# Nanobody swaps against an HTH cro/C1-type protein

The target is an HTH cro/C1-type domain-containing protein from Rhodospirillales.

Target sequence: MDIRRQFGQILRDARTSSGLTQEELAFRAGMNVTYLSDIERGRWNPSLAMIVDLAVGLGVHPSDLLKGLVVDAATPERVRKKPKD

Starting nanobody, numbered sequentially along the chain: QVQLQESGGGLVQAGGSLRLSCAASGGTFSILVMGWFRQAPGKEREFVAASKWSDGRTYYADSVRGRFTISRDNAKNTVYLEMNSLKPEDTAVYYCAAVVIYYGGGRLYKVEEFWGQGTQVTVSS

The two are predicted to dock like this:
Amino acid sequence: MDIRRQFGQILRDARTSSGLTQEELAFRAGMNVTYLSDIERGRWNPSLAMIVDLAVGLGVHPSDLLKGLVVDAATPERVRKKPKD
Amino acid sequence: QVQLQESGGGLVQAGGSLRLSCAASGGTFSILVMGWFRQAPGKEREFVAASKWSDGRTYYADSVRGRFTISRDNAKNTVYLEMNSLKPEDTAVYYCAAVVIYYGGGRLYKVEEFWGQGTQVTVSS
């Protein structure tokens, strides 16, 4: 599972564990709810500022949203390429 | 405790305009976001508009985009909602909401939401 999908899952789990809807967390974080939904689905790579805003909205430290990420140490057969933009 | 005082609701004919205001007061706090939600009879409360306090970015529900304008006065901890081209389907109780942050020592902080009592907006055809 790529890093964006991992973060999206961590975020969704943290939000649902806090009892918040996507609309409620988006309001707390000061962002559009569609954008939040895209982050949770792994369709978007959030900026550092957005990660901080989400953590503040959840009442947690930003490290709590990052520490569960798994960096694969194995050499992959296919290297993920950056988007052209 | 943080208190939200709403004003500006009322009865207006379709196509008309109203301006809501909401002021936050009560103690020491920092605002992260202020905005408006609404609830029509028999429906769930829905988001209308919000202003992020740090940079002034605004966010709108699709149903009000282009007709409603949210603005803020940082010095007064006040948010305004200008509602233009009102339709009967805009009839609802409008609630002000504020997200505030309180800092403790070190890395500790607390985020709370506060809600107004609501103000009735009725748009007659």
């Amino acid at each position: 599972m790529d890093i964006r999908r991992q973060f999206g899952q961590i975020l969704r789990d943290a939000r649902t564990s806090s009892g918040l809807t996507q609309e409620e967390l988006a309001f707390r974080a000061g962002m559009n709810v569609t954008y939040l939904s895209d982050i949770e689905r792994g369709r978007w790579n959030p900026s550092l500022a957005m990660i901080v805003d989400l953590a503040v909205g959840l009442g947690v430290h930003p490290s709590d949203l990052l520490k569960g990420l798994v960096v694969d140490a194995a050499t992959p057969e296919r290297v993920r390429k950056k988007p052209k933009d | 405790q943080v208190q939200l005082q709403e004003s500006g609701g009322g009865l207006v004919q379709a196509g008309g305009s109203l301006r809501l205001s909401c002021a936050a007061s009560g103690g020491t706090f920092s605002i992260l976001v202020m905005g408006w939600f609404r609830q029509a009879p028999g429906k769930e409360r829905e988001f209308v508009a919000a202003s992020k306090w740090s940079d002034g970015r605004t966010y709108y529900a699709d149903s009000v985009r282009g007709r409603f304008t949210i603005s803020r006065d940082n010095a007064k901890n006040t948010v305004y909602l200008e509602m233009n081209s009102l339709k009967p389907e805009d009839t609802a109780v409008y609630y002000c909401a504020a997200v505030v942050i309180y800092y403790g020592g070190g890395r500790l902080y607390k985020v709370e939401e506060f809600w107004g009592q609501g103000t009735q907006v009725t748009v007659s055809s």

All structures and binding outcomes here are computed predictions rather than measurements.

## Step 1: p.Val99Gln

Once p.Val99Gln is introduced, the predicted interaction strengthens, and the variant becomes the baseline. In the binder's CDR3, Val99 lies against target Phe27 and Arg28, while Gln99 keeps only Arg28. A longer, polar side chain may suit that spot, though the contacts alone do not explain the gain.

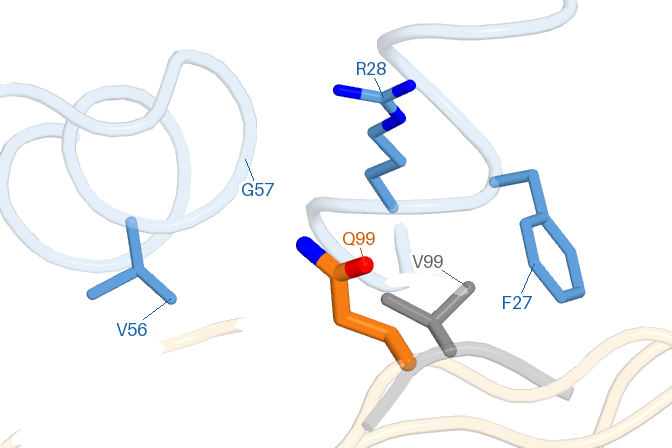
p.Val99Gln near target Phe27, Arg28, Val56 and Gly57, with the old side chain gray, the new one orange and target residues blue. The close-ups each come from a single predicted structure, whose polar contacts are dashed; some don't hold up in repeat predictions, and the text doesn't count them.

## Step 2: p.Gly35Tyr, p.Lys52Asn and p.Ala97Met

Evaluated together, these swaps give far weaker predicted binding, so the baseline stays. In the baseline, Gly35 (CDR1) grazes target Phe27, Ala97 (CDR3) rests against it, and Lys52 (CDR2) forms a salt bridge with target Asp53. The variant has no reliable pose. Crowding and lost charge are both plausible causes.

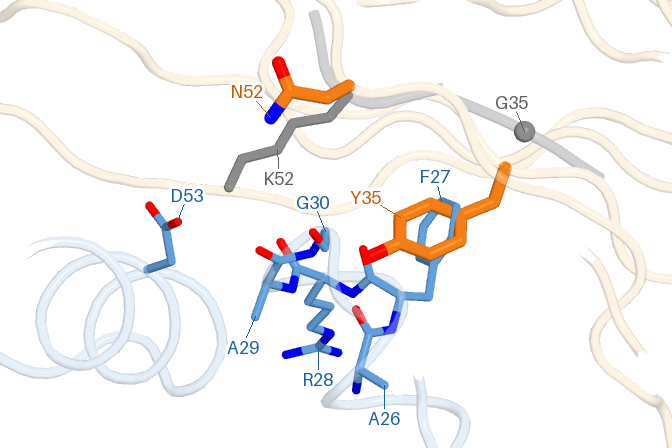
p.Lys52Asn and p.Gly35Tyr laid onto the earlier design's pose, near target Phe27, Gly30 and Asp53.

## Step 3: p.Leu32His

With p.Leu32His, predicted binding suffers, and the swap is dropped. Leu32 in CDR1 only brushes target Val56. His32 hydrogen-bonds to the target's Arg28 backbone and meets Ala29, Asp53 and Val56, while binder Gln99 and Ile101 also reach Val56. The added contacts leave the loss unexplained.

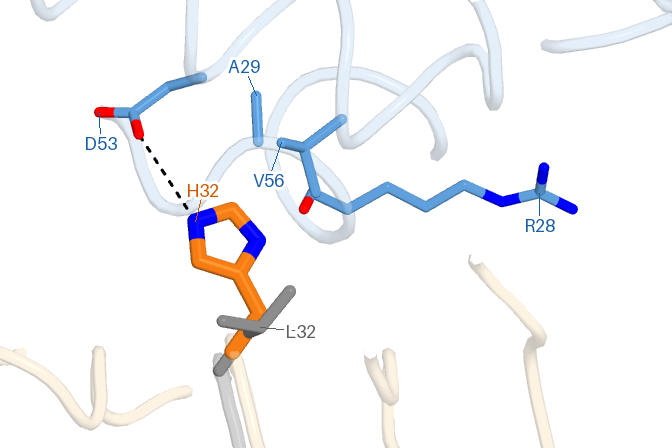
p.Leu32His beside target Arg28, Ala29, Asp53 and Val56.

## Step 4: p.Glu113Asp

So, p.Glu113Asp versus the baseline: the variant is predicted to bind far more weakly and is set aside. Either acid at this CDR3 position touches target Arg28 and forms a salt bridge with it. The shorter aspartate may strain the arrangement, but the contacts show no difference.

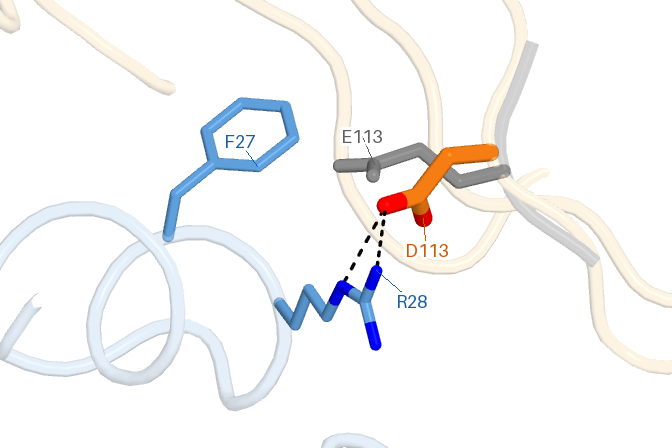
p.Glu113Asp beside target Phe27 and Arg28.

## Step 5: p.Val33Ala

Compared with the baseline, the binder carrying p.Val33Ala shows a large loss of predicted affinity and is discarded. Val33 in CDR1 sits against target Phe27, whereas the alanine variant cannot be placed with confidence. Trimming the branched side chain probably leaves a gap beside the ring.

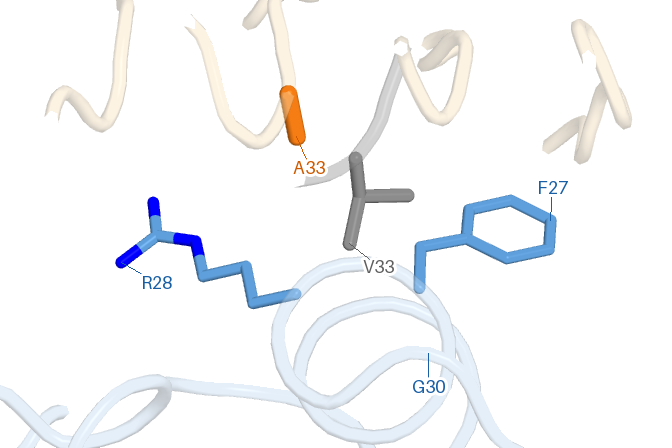
p.Val33Ala near target Phe27, Arg28 and Gly30.

## Step 6: p.Lys52Tyr

Once p.Lys52Tyr is introduced, the modelled interaction weakens sharply, so Lys52 stays. The lysine lies along target Gly30 and pairs with Asp53, and no dependable pose emerges with tyrosine. A neutral ring cannot replace the salt bridge and may also be too bulky.

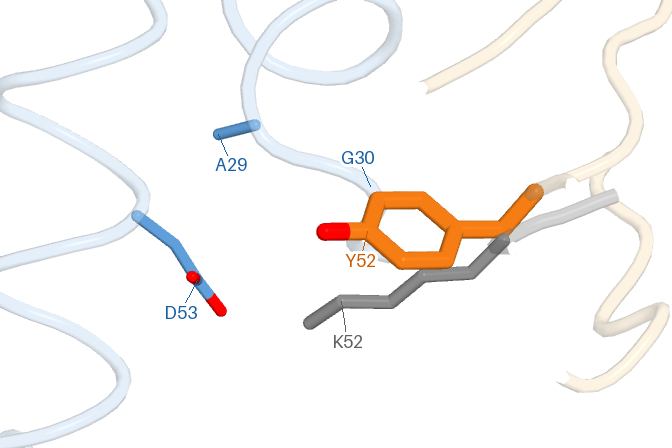
p.Lys52Tyr near target Ala29, Gly30 and Asp53.

## Step 7: p.Glu113Phe

Evaluated next, p.Glu113Phe is predicted to bind more strongly and becomes the baseline. The salt bridge to target Arg28 goes, but Phe113 contacts both Arg28 and Phe27. Elsewhere, binder Phe37 reaches target Glu24, and Gln99 hydrogen-bonds to the target's Val56 backbone. An aromatic ring can nestle against another ring and an arginine, which seems to outweigh the lost charge pair.

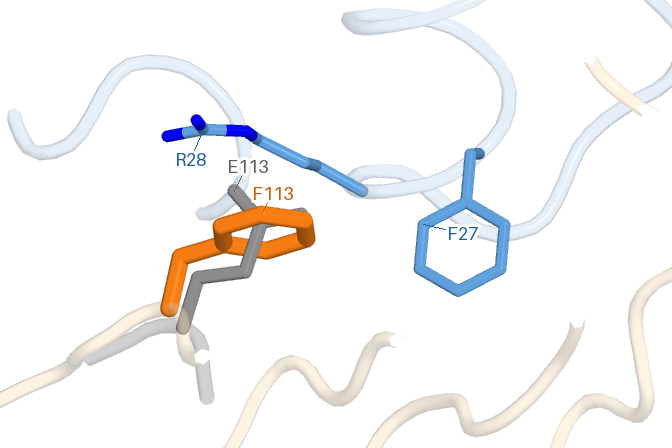
p.Glu113Phe beside target Phe27 and Arg28.

## Step 8: p.Leu32His, p.Val33Thr and p.Tyr103Pro

With these swaps combined, predicted binding improves, and all three enter the baseline. Thr33 keeps valine's contact with target Phe27 and adds hydrogen bonds to the backbone of Phe27, Arg28 and Gly30. Where leucine skimmed target Val56, His32 bonds to the Ala29 backbone and meets Ala29, Asp53 and Val56. Position 103 in CDR3 has no lasting target contact before or after. Binder Gln99 gains a bond to the target's Gly57 backbone, and Ile101 reaches Val56.

Threonine offers valine's shape plus a hydroxyl, which could suit the backbone exposed where the target helix ends. Still, no single swap can take the credit. His32 alone hurt in step 3, so its value may depend on its surroundings.

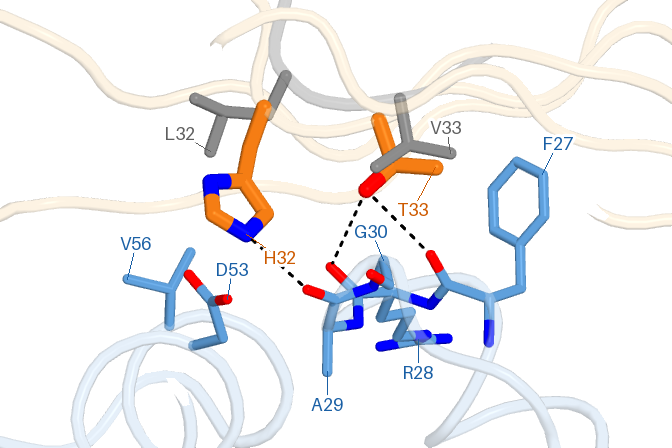
p.Val33Thr and p.Leu32His near target Phe27 to Gly30, Asp53 and Val56.

## Step 9: p.Gln99Val

So, p.Gln99Val versus the baseline: the reversion is predicted to bind more weakly, and Gln99 stays. Valine still touches target Arg28 but cannot make glutamine's hydrogen bonds to the Val56 and Gly57 backbone. Binder His32 also loses its packing with target Ala29, and Thr33 its bond to Gly30, suggesting that Gln99 helps seat CDR1.

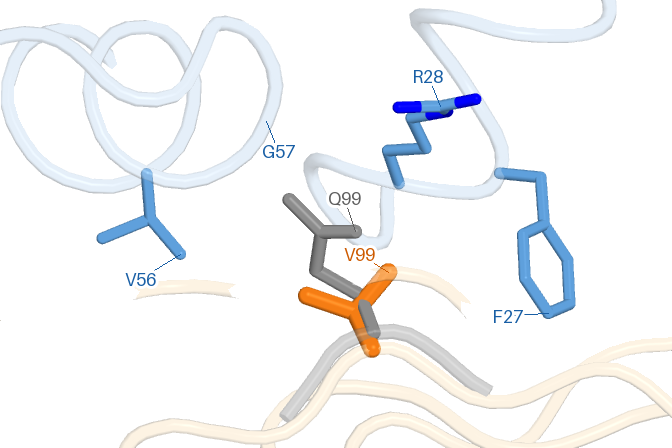
p.Gln99Val near target Phe27, Arg28, Val56 and Gly57.

## Step 10: p.Tyr59Arg, p.Gln99Trp and p.Arg107Lys

Relative to the baseline, this trio shows a large loss of predicted affinity and is dropped. In CDR2, Tyr59 covers target Gly30, Met31 and Asn32 and bonds to the Gly30 backbone. Arg59 leaves Gly30 and bonds to the Met31 backbone instead. Trp99 contacts target Arg28, Val56 and Gly57 but loses the Gly57 bond. Lys107 in CDR3, like arginine, only grazes target His61.

Binder His32 and Phe47 also lose their bonds to target Ala29 and Glu23. The binder may have shifted, though the responsible swap is unclear.

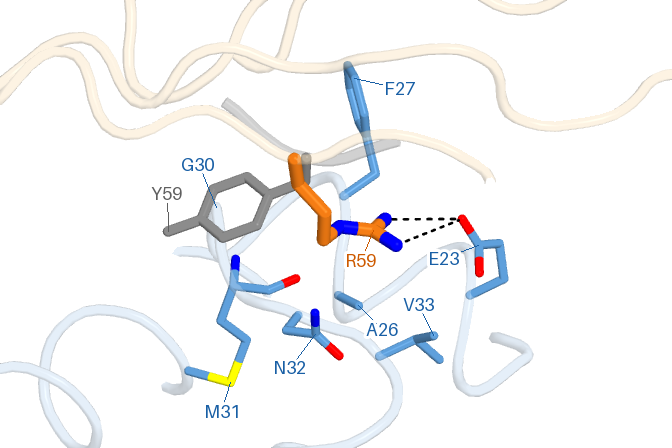
p.Tyr59Arg near target Phe27, Gly30, Met31 and Asn32.

## Step 11: p.Gly35Leu

Once p.Gly35Leu is introduced, the predicted interaction weakens greatly, and the baseline holds. Gly35 makes only glancing contact with target Phe27, and the leucine variant has no trustworthy pose. What looks like a cavity to fill may be room the ring needs.

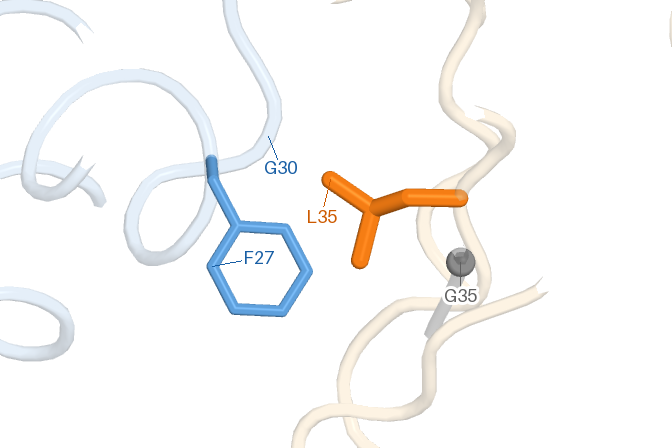
p.Gly35Leu near target Phe27 and Gly30.

## Step 12: p.Arg107His

Evaluated alone, p.Arg107His is predicted to bind about as strongly as the baseline and is not carried forward. Arg107 brushes target His61, while His107 makes no persistent contact. This position appears to contribute little.

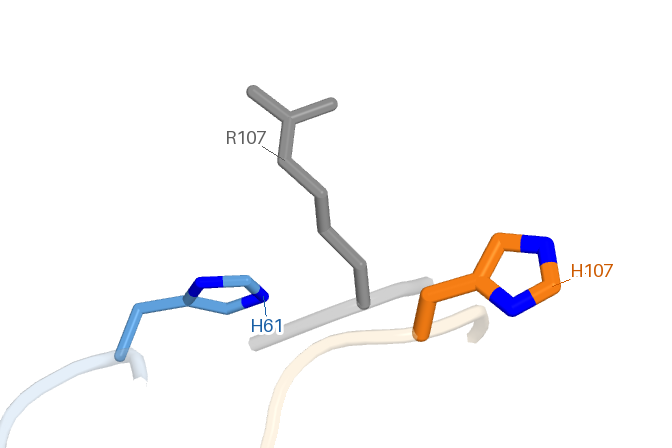
p.Arg107His near target His61.

## Step 13: p.Thr33Met, p.Tyr59Leu and p.Phe113Gln

With this set, predicted binding suffers heavily, so the baseline stays. Met33 touches target Phe27, Arg28 and Gly30 without threonine's backbone bonds. Leu59 keeps target Gly30 and Met31 but loses Asn32 and the hydrogen bond. Gln113 still meets target Phe27 and Arg28, adding a bond to Arg28.

Binder His32 leaves target Ala29 to bond with the Arg28 backbone, and Lys52 loses Gly30. Removing the hydroxyls at 33 and 59 may be costly, but the effects cannot be separated.

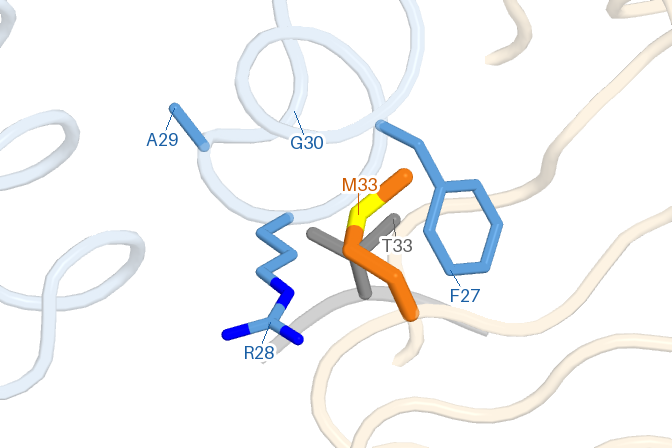
p.Thr33Met beside target Phe27, Arg28, Ala29 and Gly30.

## Step 14: p.Gly35Trp

So, p.Gly35Trp versus the baseline: the variant is predicted to bind far more weakly and is discarded. Glycine's light contact with target Phe27 gives way to an uncertain pose. Tryptophan can stack with aromatic rings, but here it probably lacks the space.

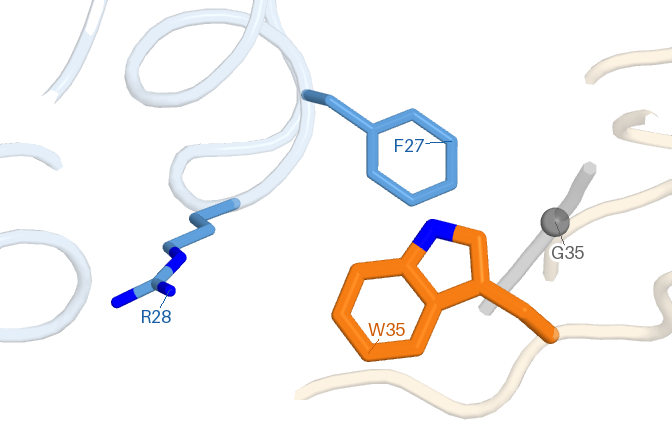
p.Gly35Trp near target Phe27 and Arg28.

## Step 15: p.Gly35Val

Compared with the baseline, the binder carrying p.Gly35Val shows a large drop in predicted affinity, and Gly35 stays. Again no reliable pose is found. Even a compact hydrophobic side chain seems too much beside target Phe27.

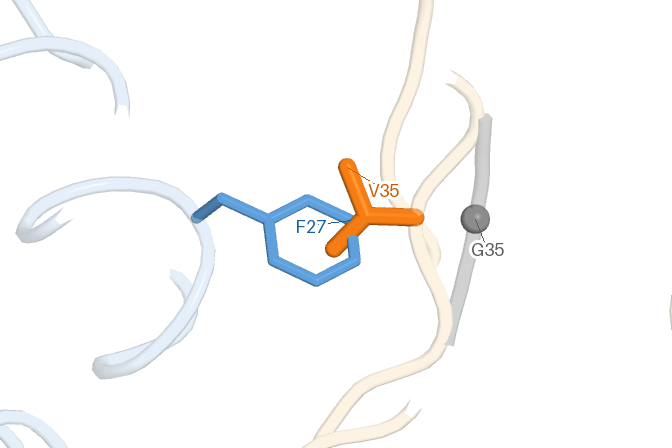
p.Gly35Val laid onto the earlier design's pose, beside target Phe27.

## Step 16: p.Gly35Ser, p.Gln99Glu and p.Ile101Asp

Once these swaps are introduced, the modelled interaction weakens sharply, and none is kept. The variant cannot be positioned confidently. Ser35 adds bulk near target Phe27, Glu99 lacks the amide that can donate bonds to the target's Val56 and Gly57 backbone, and Asp101 puts a charge where CDR3 had hydrophobic contact with Val56. Any of these could contribute.

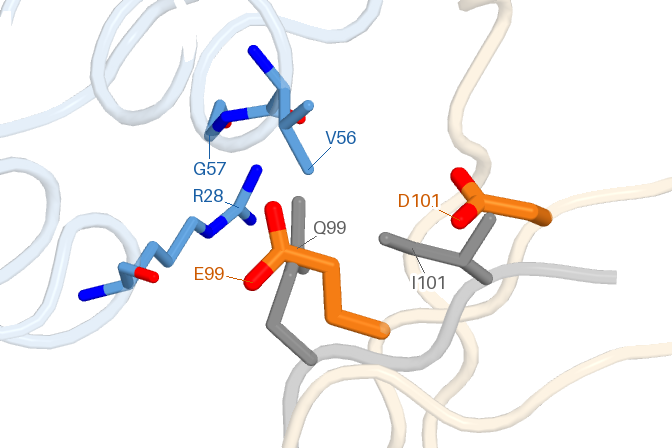
p.Gln99Glu and p.Ile101Asp near target Arg28, Val56 and Gly57.

## Step 17: p.Lys52Gly

Evaluated on its own, p.Lys52Gly is predicted to bind more weakly and is dropped. The contact with target Gly30 and the salt bridge to Asp53 vanish, although binder His32 now hydrogen-bonds to Asp53. That partial replacement, and the absence of bulk, may explain why the loss is milder than with tyrosine on an earlier baseline.

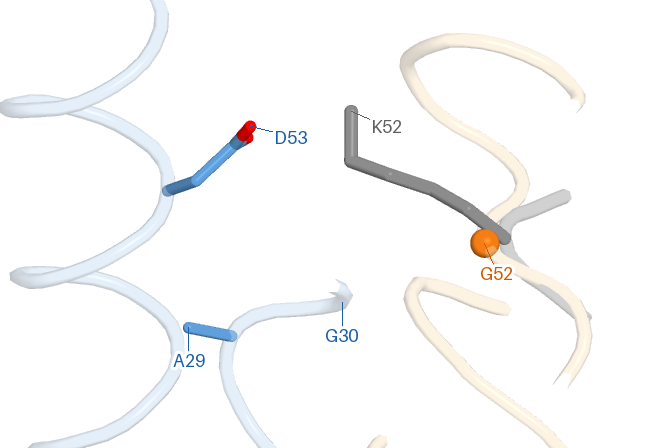
p.Lys52Gly near target Ala29, Gly30 and Asp53.

## Step 18: p.Gly35Asp

With p.Gly35Asp, predicted binding suffers badly, and the baseline holds. Glycine just reaches target Phe27, while aspartate yields no dependable pose. Burying a charge is unfavorable, but since hydrophobic swaps fare badly too, lack of room is the likelier common cause.

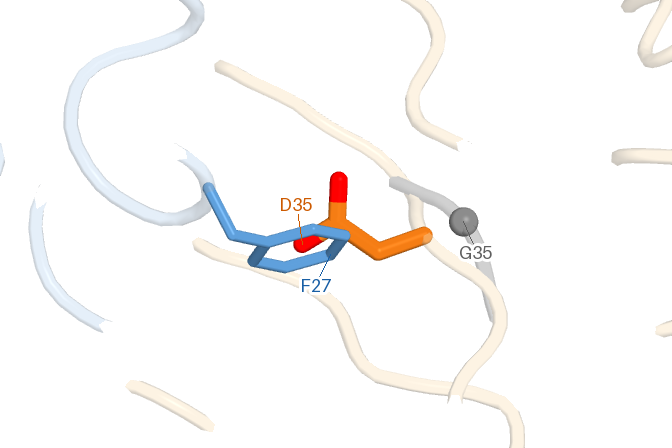
p.Gly35Asp laid onto the earlier design's pose, beside target Phe27.

## The resulting design

The best design comes from step 8 and carries p.Leu32His, p.Val33Thr, p.Gln99 in place of Val99, p.Tyr103Pro and p.Glu113Phe. It is predicted to bind far better than the start, with a confidently modelled interface.

Final sequence: QVQLQESGGGLVQAGGSLRLSCAASGGTFSIHTMGWFRQAPGKEREFVAASKWSDGRTYYADSVRGRFTISRDNAKNTVYLEMNSLKPEDTAVYYCAAQVIYPGGGRLYKVEFFWGQGTQVTVSS

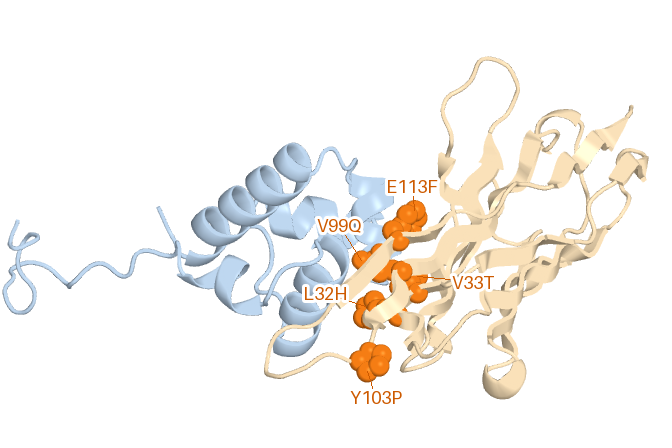
The final complex, with the target pale blue, the binder pale orange and side chains that differ from the start as orange spheres.

## What this target wants

The predictions favor enclosing target Phe27 with binder Thr33, framework Phe37 and Phe47, Ala50, Ala97 and Phe113, with Gly35 leaving room. At 113, an aromatic ring spanning target Phe27 and Arg28 is preferred to either acid tested.

Around this core, they favor hydrogen bonds to the target's backbone: Gln99 to Val56 and Gly57, and His32, Thr33 and Tyr59 to the stretch from Phe27 to Gly30. Gln99 is supported by single swaps, while the evidence for His32, Thr33 and Tyr59 comes from combinations. Positively charged Lys52 suits target Asp53, and hydrophobic Ile101 and Val111 cover target Val56. Position 107 seems to matter little.

The predictions argue against adding a side chain at binder position 35, shrinking 33 to alanine or removing Lys52. They also show that extra contacts alone need not make a better design.